Nanobody mutants against a bacterial phosphoribosyltransferase domain-containing protein

The target was a bacterial phosphoribosyltransferase domain-containing protein: MSGPVGVLLDLLFPPKCVFCGRLLTSGERDFCARCQRELPWLAGPEAEQTGEFFTLCASPLAYRDQVRDSIRRYKFKGRQGYHKAYGRLVAQCVHDHLDGRWDLITWVPLSDQRRRERGYDQAFLLASAAALELGEVAVETLRKGRNTEAQSGLDGDAARRANVLGAYTAVDAELVEGKRVLLIDDVITTGATISECARILRTVGAREVVCATLARARG

The starting nanobody, numbered sequentially along its chain, was: QLQLQESGPGLVKPSETLSLTCTVSGGSVNIRLSNWGWIRQPPGKGLEWIGHIGLGGITIYNPSLENRVTISVDTSKNQFSLKLSSVTAADTAVYYCARFYLGAFSGGDFVVRGQGTLVTVSS

Predicted starting complex, target first:
């Protein structure tokens, strides 16, 4: 809603498209009409994939082009405010693909190294924004159980899978018991991190784990 | 279960406005979390996406139709509508309302679709 204060703020800090950076017109929110048409959307079954320890992961976007560039700014260039726009997209994706399949929303916690590099936890911000749109609150259920700062620079899928094994622990496990858990992260690649987090949640009693990410890098 | 039903006149005179309503049951029209809109199929041709409304009220229209089309929602009646102005015989088609997947812009990318209603434009 535009009031006198809102008009003044728009003149000083005009809203910009989170994907391409151009100024938004009065009929646009979060991203511009051109990006709405041109983003690499994963629609319908293409948005869905299966994996180990989670039943289904839904992602509305492929991790390329303006999506990749936007997420890099979100992770590395201090654009944490993008989490609201991303949260609306993830919430819609959850509503399209995972409605009726979850009881509790949580996120993949950021490693200590990446948190230091960015100054914030992007998965937490994303999960909180998505949960708000879904009428819920994101609940912490996982922490990185080991501080593995020497892990930077690891290459390849096999090294990354070995690196994450056992790195996470459950927090407040009684909240997870018997629940269907929606696990949120920003990007899924090999699925190694999401599968390990899902494994821990299942170990402490989650009935099912489903996932949502903003983007998918593989597939 | 979510169900969509088209309603409106089946015959429209050239140059007039085609007006259709979609009534949703088994769920609510929630433009914050979902996308709602229209597709059509002219006789002997494929499906053509007309447009949809979602993302908190943002409309996206097929560029070939955008000067003549308006899609709106009435959440109090759990309905959304199509108005297509200045119709010609080329606008004769079966019209379907639908709930679209996020990012869908073709006539085949819908979560659920209505049964369709034939609209004939005839002088």
């Amino acid at each position: 809603m535009s009031g006198p204060v809102g008009v003044l703020l728009d003149l000083l800090f005009p809203p910009k498209c989170v994907f391409c950076g151009r100024l938004l017109t009065s009929g646009e929110r979060d991203f511009c009409a051109r990006c709405q048409r041109e983003l690499p959307w994963l629609a319908g079954p293409e948005a869905e994939q299966t994996g180990e320890f989670f039943t289904l992961c839904a992602s509305p976007l492929a991790y390329r082009d303006q999506v990749r560039d936007s997420i890099r700014r979100y992770k590395f260039k201090g654009r944490q405010g993008y989490h609201k726009a991303y949260g609306r997209l993830v919430a819609q994706c959850v509503h399209d693909h995972l409605d009726g399949r979850w009881d509790l929303i949580t996120w993949v916690p950021l490693s200590d190294q990446r948190r230091r590099e960015r100054g914030y936890d992007q998965a937490f911000l994303l999960a909180s924004a998505a949960a708000l749109e879904l009428g819920e609150v994101a609940v912490e259920t996982l922490r990185k159980g080991r501080n593995t700062e020497a892990q930077s620079g690891l290459d390849g899928d096999a090294a990354r899978r070995a690196n994450v094994l056992g790195a996470y622990t459950a927090v407040d496990a009684e909240l997870v018991e018997g629940k269907r858990v929606l696990l949120i992260d920003d990007v899924i690649t090999t699925g190694a991190t999401i599968s390990e987090c899902a494994r821990i949640l299942r170990t402490v009693g989650a009935r099912e784990v489903v996932c949502a990410t903003l983007a998918r890098a593989r597939g | 279960q979510l169900q969509l039903q088209e309603s409106g006149p089946g015959l429209v005179k050239p140059s007039e406005t085609l007006s259709l309503t979609c009534t949703v049951s088994g769920g609510s029209v929630n433009i914050r979390l979902s996308n709602w809109g229209w597709i059509r199929q002219p006789p002997g041709k494929g499906l053509e996406w007309i447009g949809h409304i979602g993302l908190g009220g943002i409309t996206i229209y097929n560029p070939s139709l955008e000067n003549r089309v308006t899609i709106s929602v009435d959440t109090s009646k759990n309905q959304f509508s199509l108005k297509l102005s200045s119709v010609t015989a080329a606008d004769t088609a079966v019209y379907y309302c639908a709930r679209f997947y996020l990012g869908a812009f073709s006539g085949g990318d819908f979560v659920v679709r209505g049964q369709g209603t034939l609209v004939t434009v005839s002088s």

All structures and binding effects described here were computed, not measured.

The first mutant changed isoleucine 58 to asparagine in CDR2 and phenylalanine 105 to methionine in CDR3. Ile58 had rested against target Arg29, and Phe105 against target Gln36 and Arg37. Relative to the start, the predicted interaction was stronger, and both changes were kept. Asn58 made no steady contact, while Met105 and binder Ile60 both met Arg37. Neither change could be credited alone.

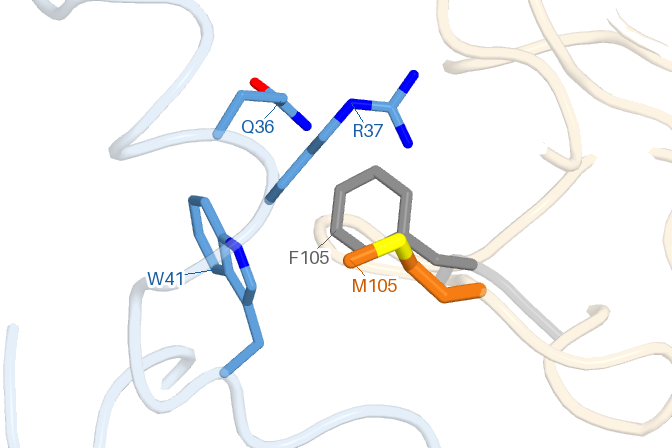
Phenylalanine 105 (gray) to methionine (orange), with target Gln36, Arg37 and Trp41 (blue). Only one of the repeated predictions is pictured each time, with dashes for its possible hydrogen bonds; a bond that most other predictions lack is treated as absent in the text.

Arginine 99 to threonine replaced a CDR3 residue that formed a salt bridge with target Asp96 and a hydrogen bond to the His95 backbone. The modelled hold was far looser than in the best design so far. Thr99 made neither bond, and binder Leu102 lost its backbone hydrogen bond to Asp96. Arginine's length and charge probably anchored the loop there.

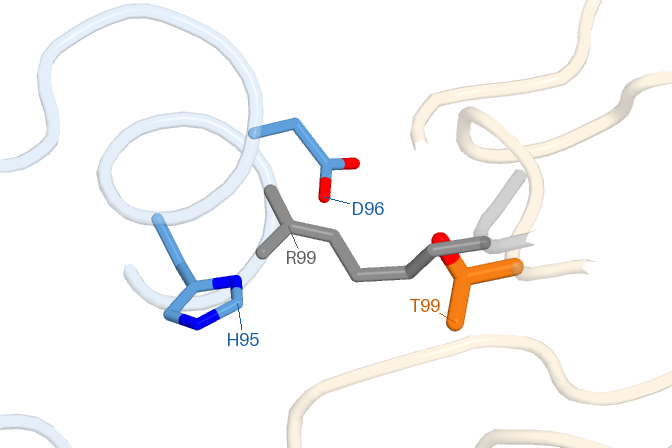
Arginine 99 to threonine, with target His95 and Asp96.

Leucine 33 to aspartate altered a CDR1 residue lying against target Ala91, His95 and Glu133. This mutant was expected to bind far worse. Asp33 made only a backbone hydrogen bond to target Gln92, and binder Arg32 lost its salt bridge to Glu133. The carboxylate likely suited neither the nonpolar contact nor the nearby glutamate.

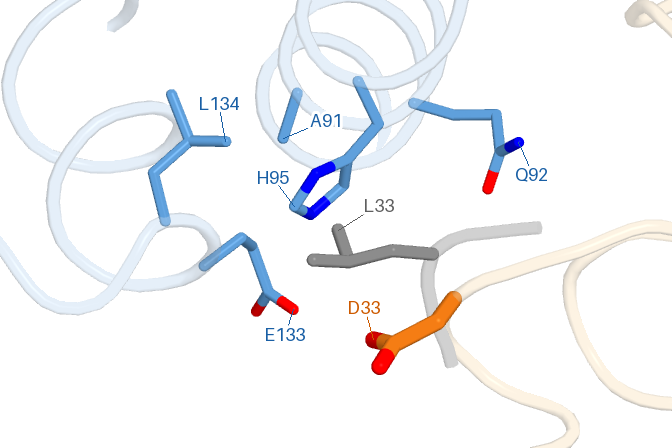
Leucine 33 to aspartate, with target Ala91, Gln92, His95 and Glu133.

Tyrosine 101 to histidine exchanged a CDR3 ring that touched target Gly44, Asp96 and His97. Predicted binding was much worse. His101 met target Ala43 instead, suggesting that the smaller ring could not span the gap between the target's loop and helix.

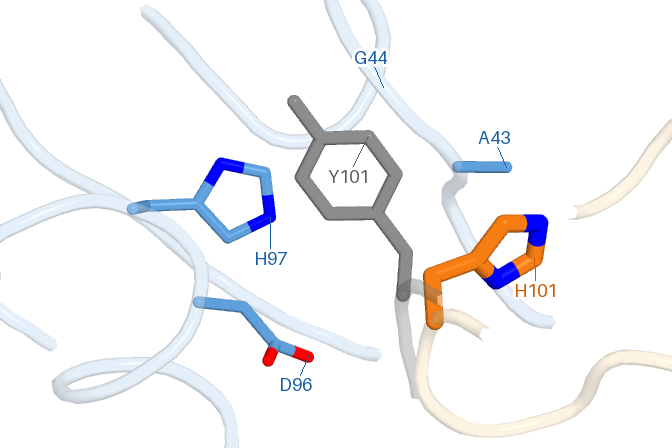
Tyrosine 101 to histidine, with target Ala43, Gly44, Asp96 and His97.

Tyrosine 101 to arginine put a positive charge at the same site, beside target Asp96. The mutant showed greatly reduced binding in the model. Arg101 only grazed Asp96, so charge apparently could not replace the ring's broad surface.

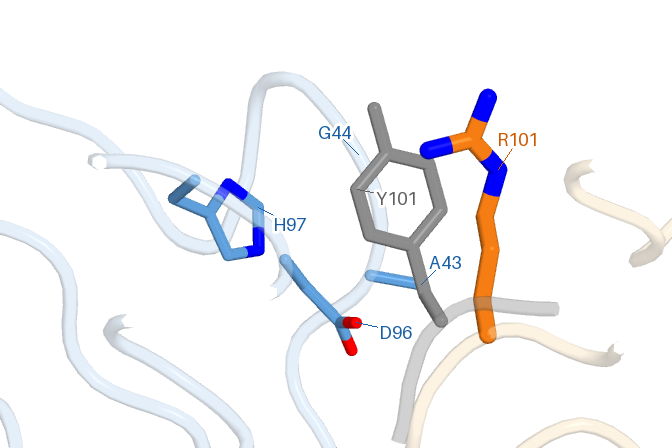
Tyrosine 101 to arginine, with target Gly44, Asp96 and His97.

Valine 111 to leucine lengthened a CDR3 side chain resting on target Asp96. In a word, the prediction was better, and the change was kept. Leu111 touched the same residue, so the contacts did not explain the gain, though its reach may have improved the fit.

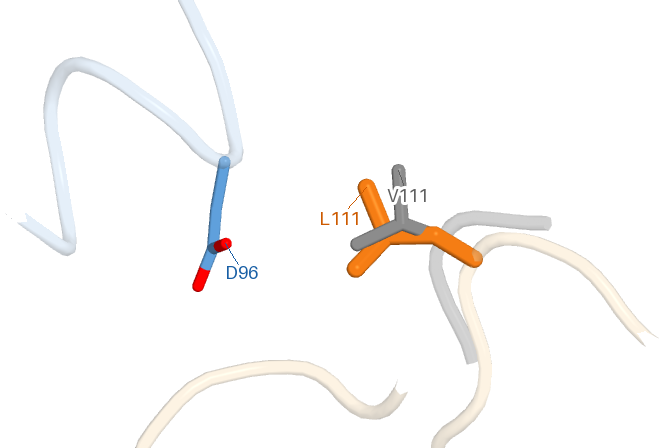
Valine 111 to leucine, with target Asp96.

Tyrosine 101 to lysine again replaced the ring lying across target Gly44, Asp96 and His97. Relative to the best design so far, the computed interaction was far weaker. Lys101 merely brushed Gly44, and binder Leu111 came away from Asp96. As with arginine, a flexible chain seemed a poor substitute for tyrosine.

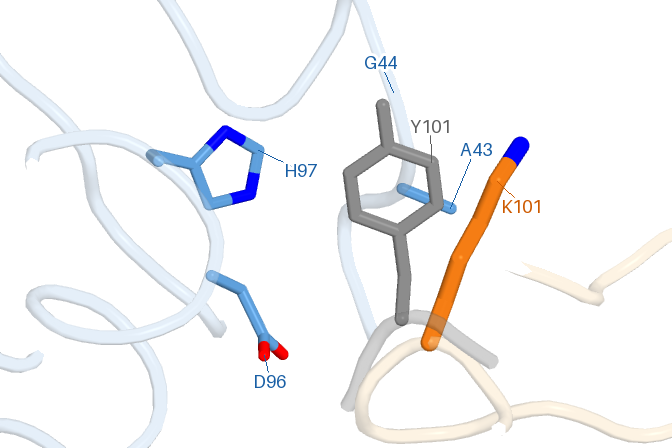
Tyrosine 101 to lysine, with target Gly44, Asp96 and His97.

Arginine 32 to asparagine changed the CDR1 residue that formed a salt bridge with target Glu133. The predicted hold tightened, and the change was carried forward. Asn32 lightly touched target Arg29 and Gln92, while binder Leu33 settled against Glu133. That packing may have been worth more than the salt bridge, since pairing charges carries a cost in shedding water.

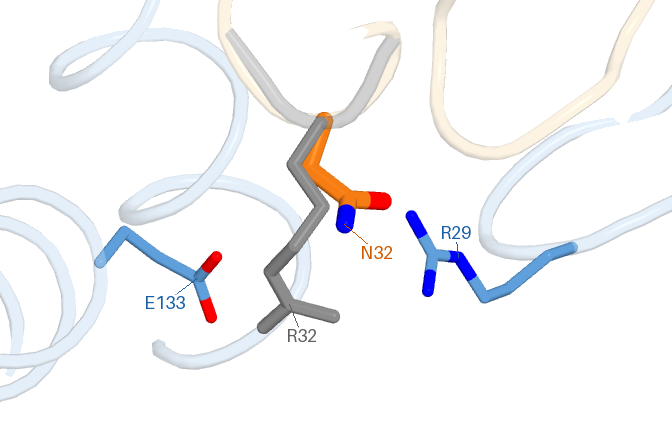
Arginine 32 to asparagine, with target Arg29 and Glu133.

Leucine 55 to isoleucine reshaped a CDR2 residue that leaned on target Phe31. This mutant was expected to bind worse. Ile55 met target Gln92 instead, perhaps because branching nearer the backbone steered it away from the aromatic ring.

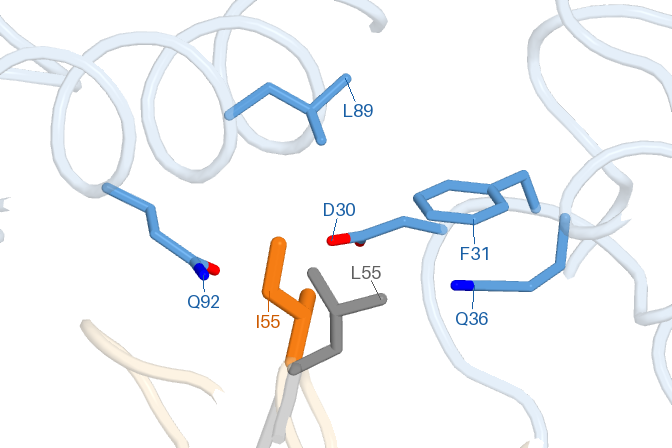
Leucine 55 to isoleucine, with target Phe31 and Gln92.

Isoleucine 60 to leucine, in CDR2, came with methionine 105 to proline. Ile60 had touched target Gln36 and Arg37, and Met105 had touched Arg37. The pair bound worse in the model. Leu60 retained both contacts, whereas Pro105 had no steady partner. Proline's short, rigid ring was a plausible cause, but it was not tested alone.

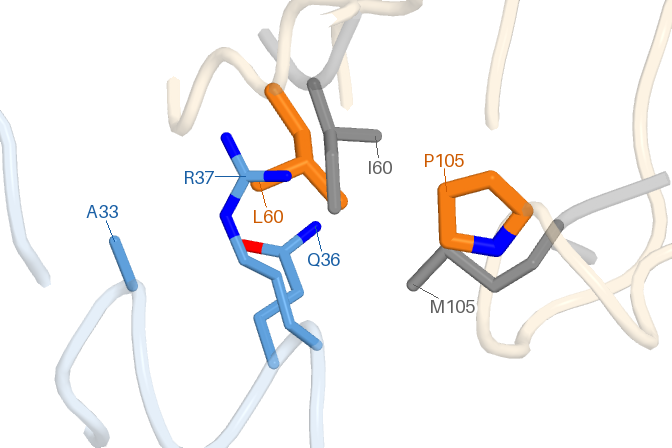
Isoleucine 60 to leucine and methionine 105 to proline, with target Gln36 and Arg37.

Aspartate 109 to arginine reversed the charge of a CDR3 residue that skimmed target Ala43. The mutant showed sharply reduced predicted binding. Arg109 lay against Ala43, hydrogen-bonded to its backbone and formed a salt bridge with target Glu46. However, binder Leu33 and Met105 lost target Glu133 and Arg37, respectively, so accommodating the arginine may have disturbed the wider interface.

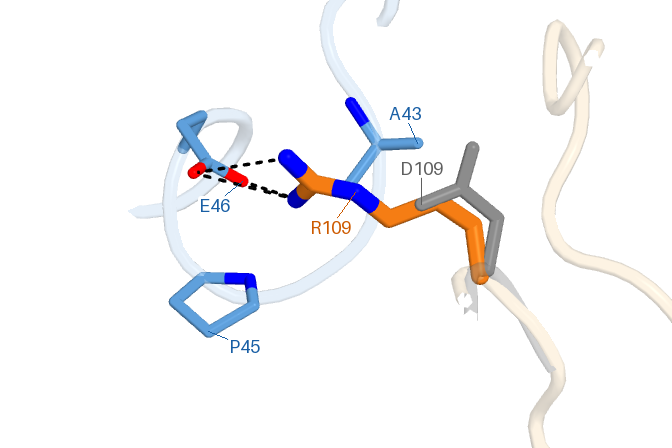
Aspartate 109 to arginine, with target Ala43, Pro45 and Glu46.

Methionine 105 to glutamine made the side chain beside target Arg37 polar. The predicted effect was essentially neutral, and methionine stayed. Gln105 still touched Arg37 and added a hydrogen bond to its backbone, while binder Leu33 lost target Glu133. A flexible chain of similar length seemed sufficient here.

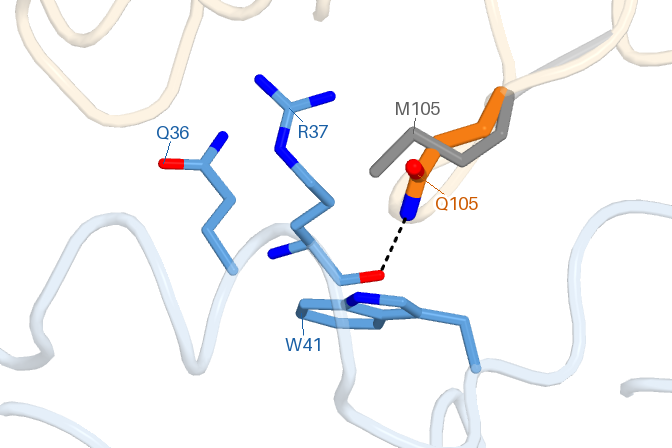
Methionine 105 to glutamine, with target Gln36, Arg37 and Trp41.

Leucine 111 to alanine shortened a side chain resting on target Asp96. Compared with the best design so far, the modelled interaction was weaker. Ala111 had no steady contact, and binder Arg99 lost its hydrogen bond to target His95. Leucine's bulk probably supported this part of the interface.

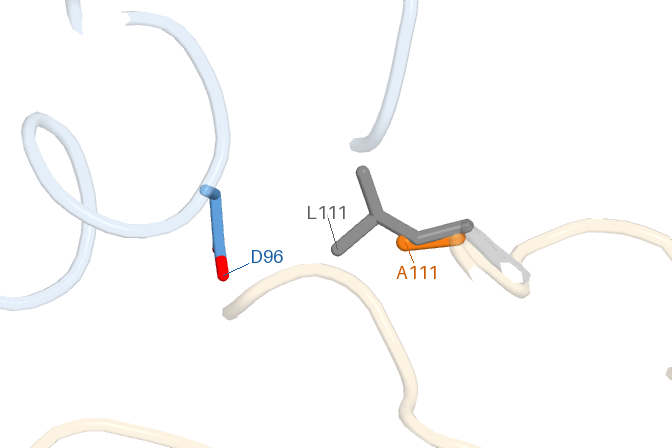
Leucine 111 to alanine, with target Asp96.

Asparagine 58 to isoleucine was combined with phenylalanine 100 to glutamate in CDR3. Asn58 had brushed target Gly27, Arg29 and Gln36, and Phe100 had brushed target Asp96. The computed hold was looser. Ile58 met target Glu28, binder Ile60 lost target Arg37, and Glu100 stayed near Asp96. Repulsion between those last two acids may have contributed, though the changes were not separated.

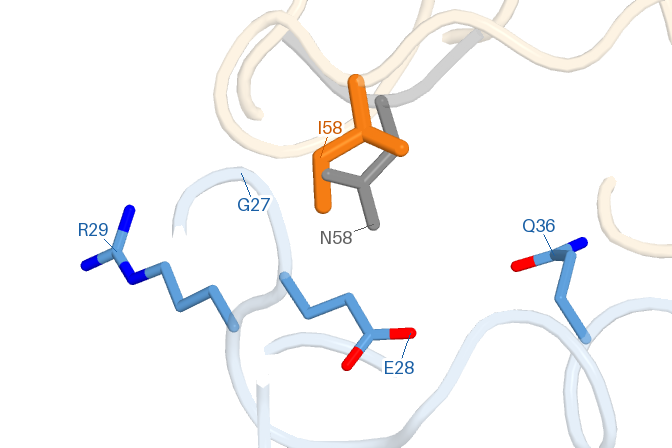
Asparagine 58 to isoleucine, with target Gly27, Glu28, Arg29 and Gln36.

Serine 34 to leucine in CDR1 accompanied leucine 102 to methionine in CDR3. Ser34 had grazed target Gln92 and His95, while Leu102 sat among target Trp41, Pro60, Leu89 and Gln92. The mutant was expected to bind worse. Leu34 pressed on His95, Met102 kept leucine's contacts and added target Cys93, and binder Leu33 lost target Glu133. The contacts did not clearly explain the decline or implicate either change.

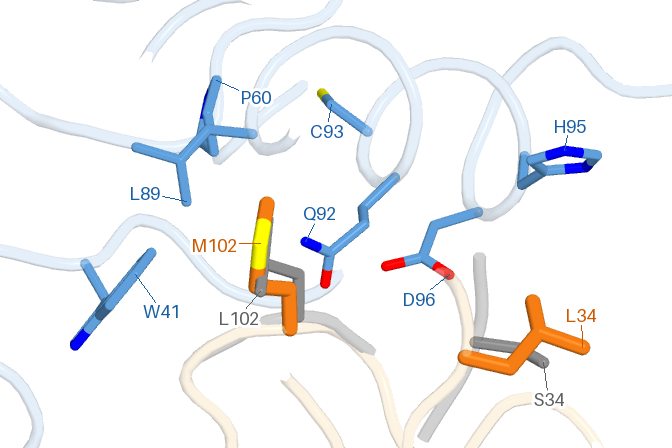
Leucine 102 to methionine and serine 34 to leucine, with target Trp41, Pro60, Leu89, Cys93 and His95.

Leucine 55 to valine and leucine 111 to tyrosine replaced residues touching target Phe31 and Asp96, respectively. Predicted binding was far worse. Val55 left Phe31 and only skimmed target Gln92. Tyr111 kept Asp96 and hydrogen-bonded to target His97, but binder Tyr101 lost His97 and binder Arg99 lost its bond to target His95. Too little reach at 55, crowding at 111, or both could have been responsible.

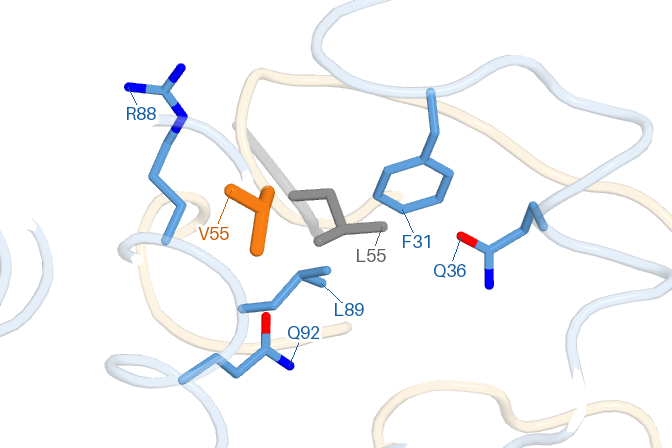
Leucine 55 to valine, with target Phe31 and Gln92.

The best design overall carried arginine 32 to asparagine, isoleucine 58 to asparagine, phenylalanine 105 to methionine and valine 111 to leucine. It had a confidently modelled interface and was predicted to bind far better than the start. Its sequence was: QLQLQESGPGLVKPSETLSLTCTVSGGSVNINLSNWGWIRQPPGKGLEWIGHIGLGGNTIYNPSLENRVTISVDTSKNQFSLKLSSVTAADTAVYYCARFYLGAMSGGDFLVRGQGTLVTVSS

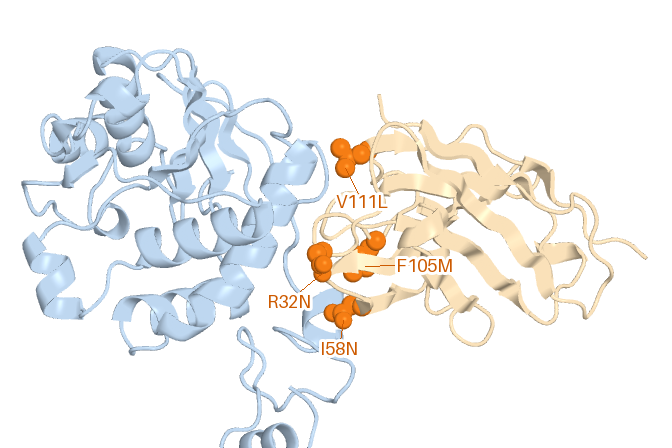
The final complex, with the target pale blue, the binder pale orange and the changed side chains as orange spheres.

The predictions favored a binder built around target Asp96 and its helix. In CDR3, that meant arginine at 99 for the salt bridge, tyrosine at 101 to span target Gly44 and His97, and a medium-sized aliphatic residue, leucine, at 111. Leucine at 102 occupied the largely hydrophobic patch around target Trp41, though it was never changed alone. Outside CDR3, the predictions favored leucine at 33 against target Ala91 and His95, leucine at 55 against target Phe31, and asparagine over arginine at 32. Binder Ile60 and either methionine or glutamine at 105 covered target Arg37.

The predictions argued against aspartate at 33, beta-branching at 55, short side chains at 99 or 111, histidine or a positively charged chain at 101, and arginine at 109. Extra hydrogen bonds or salt bridges did not reliably improve predicted binding when existing packing was lost.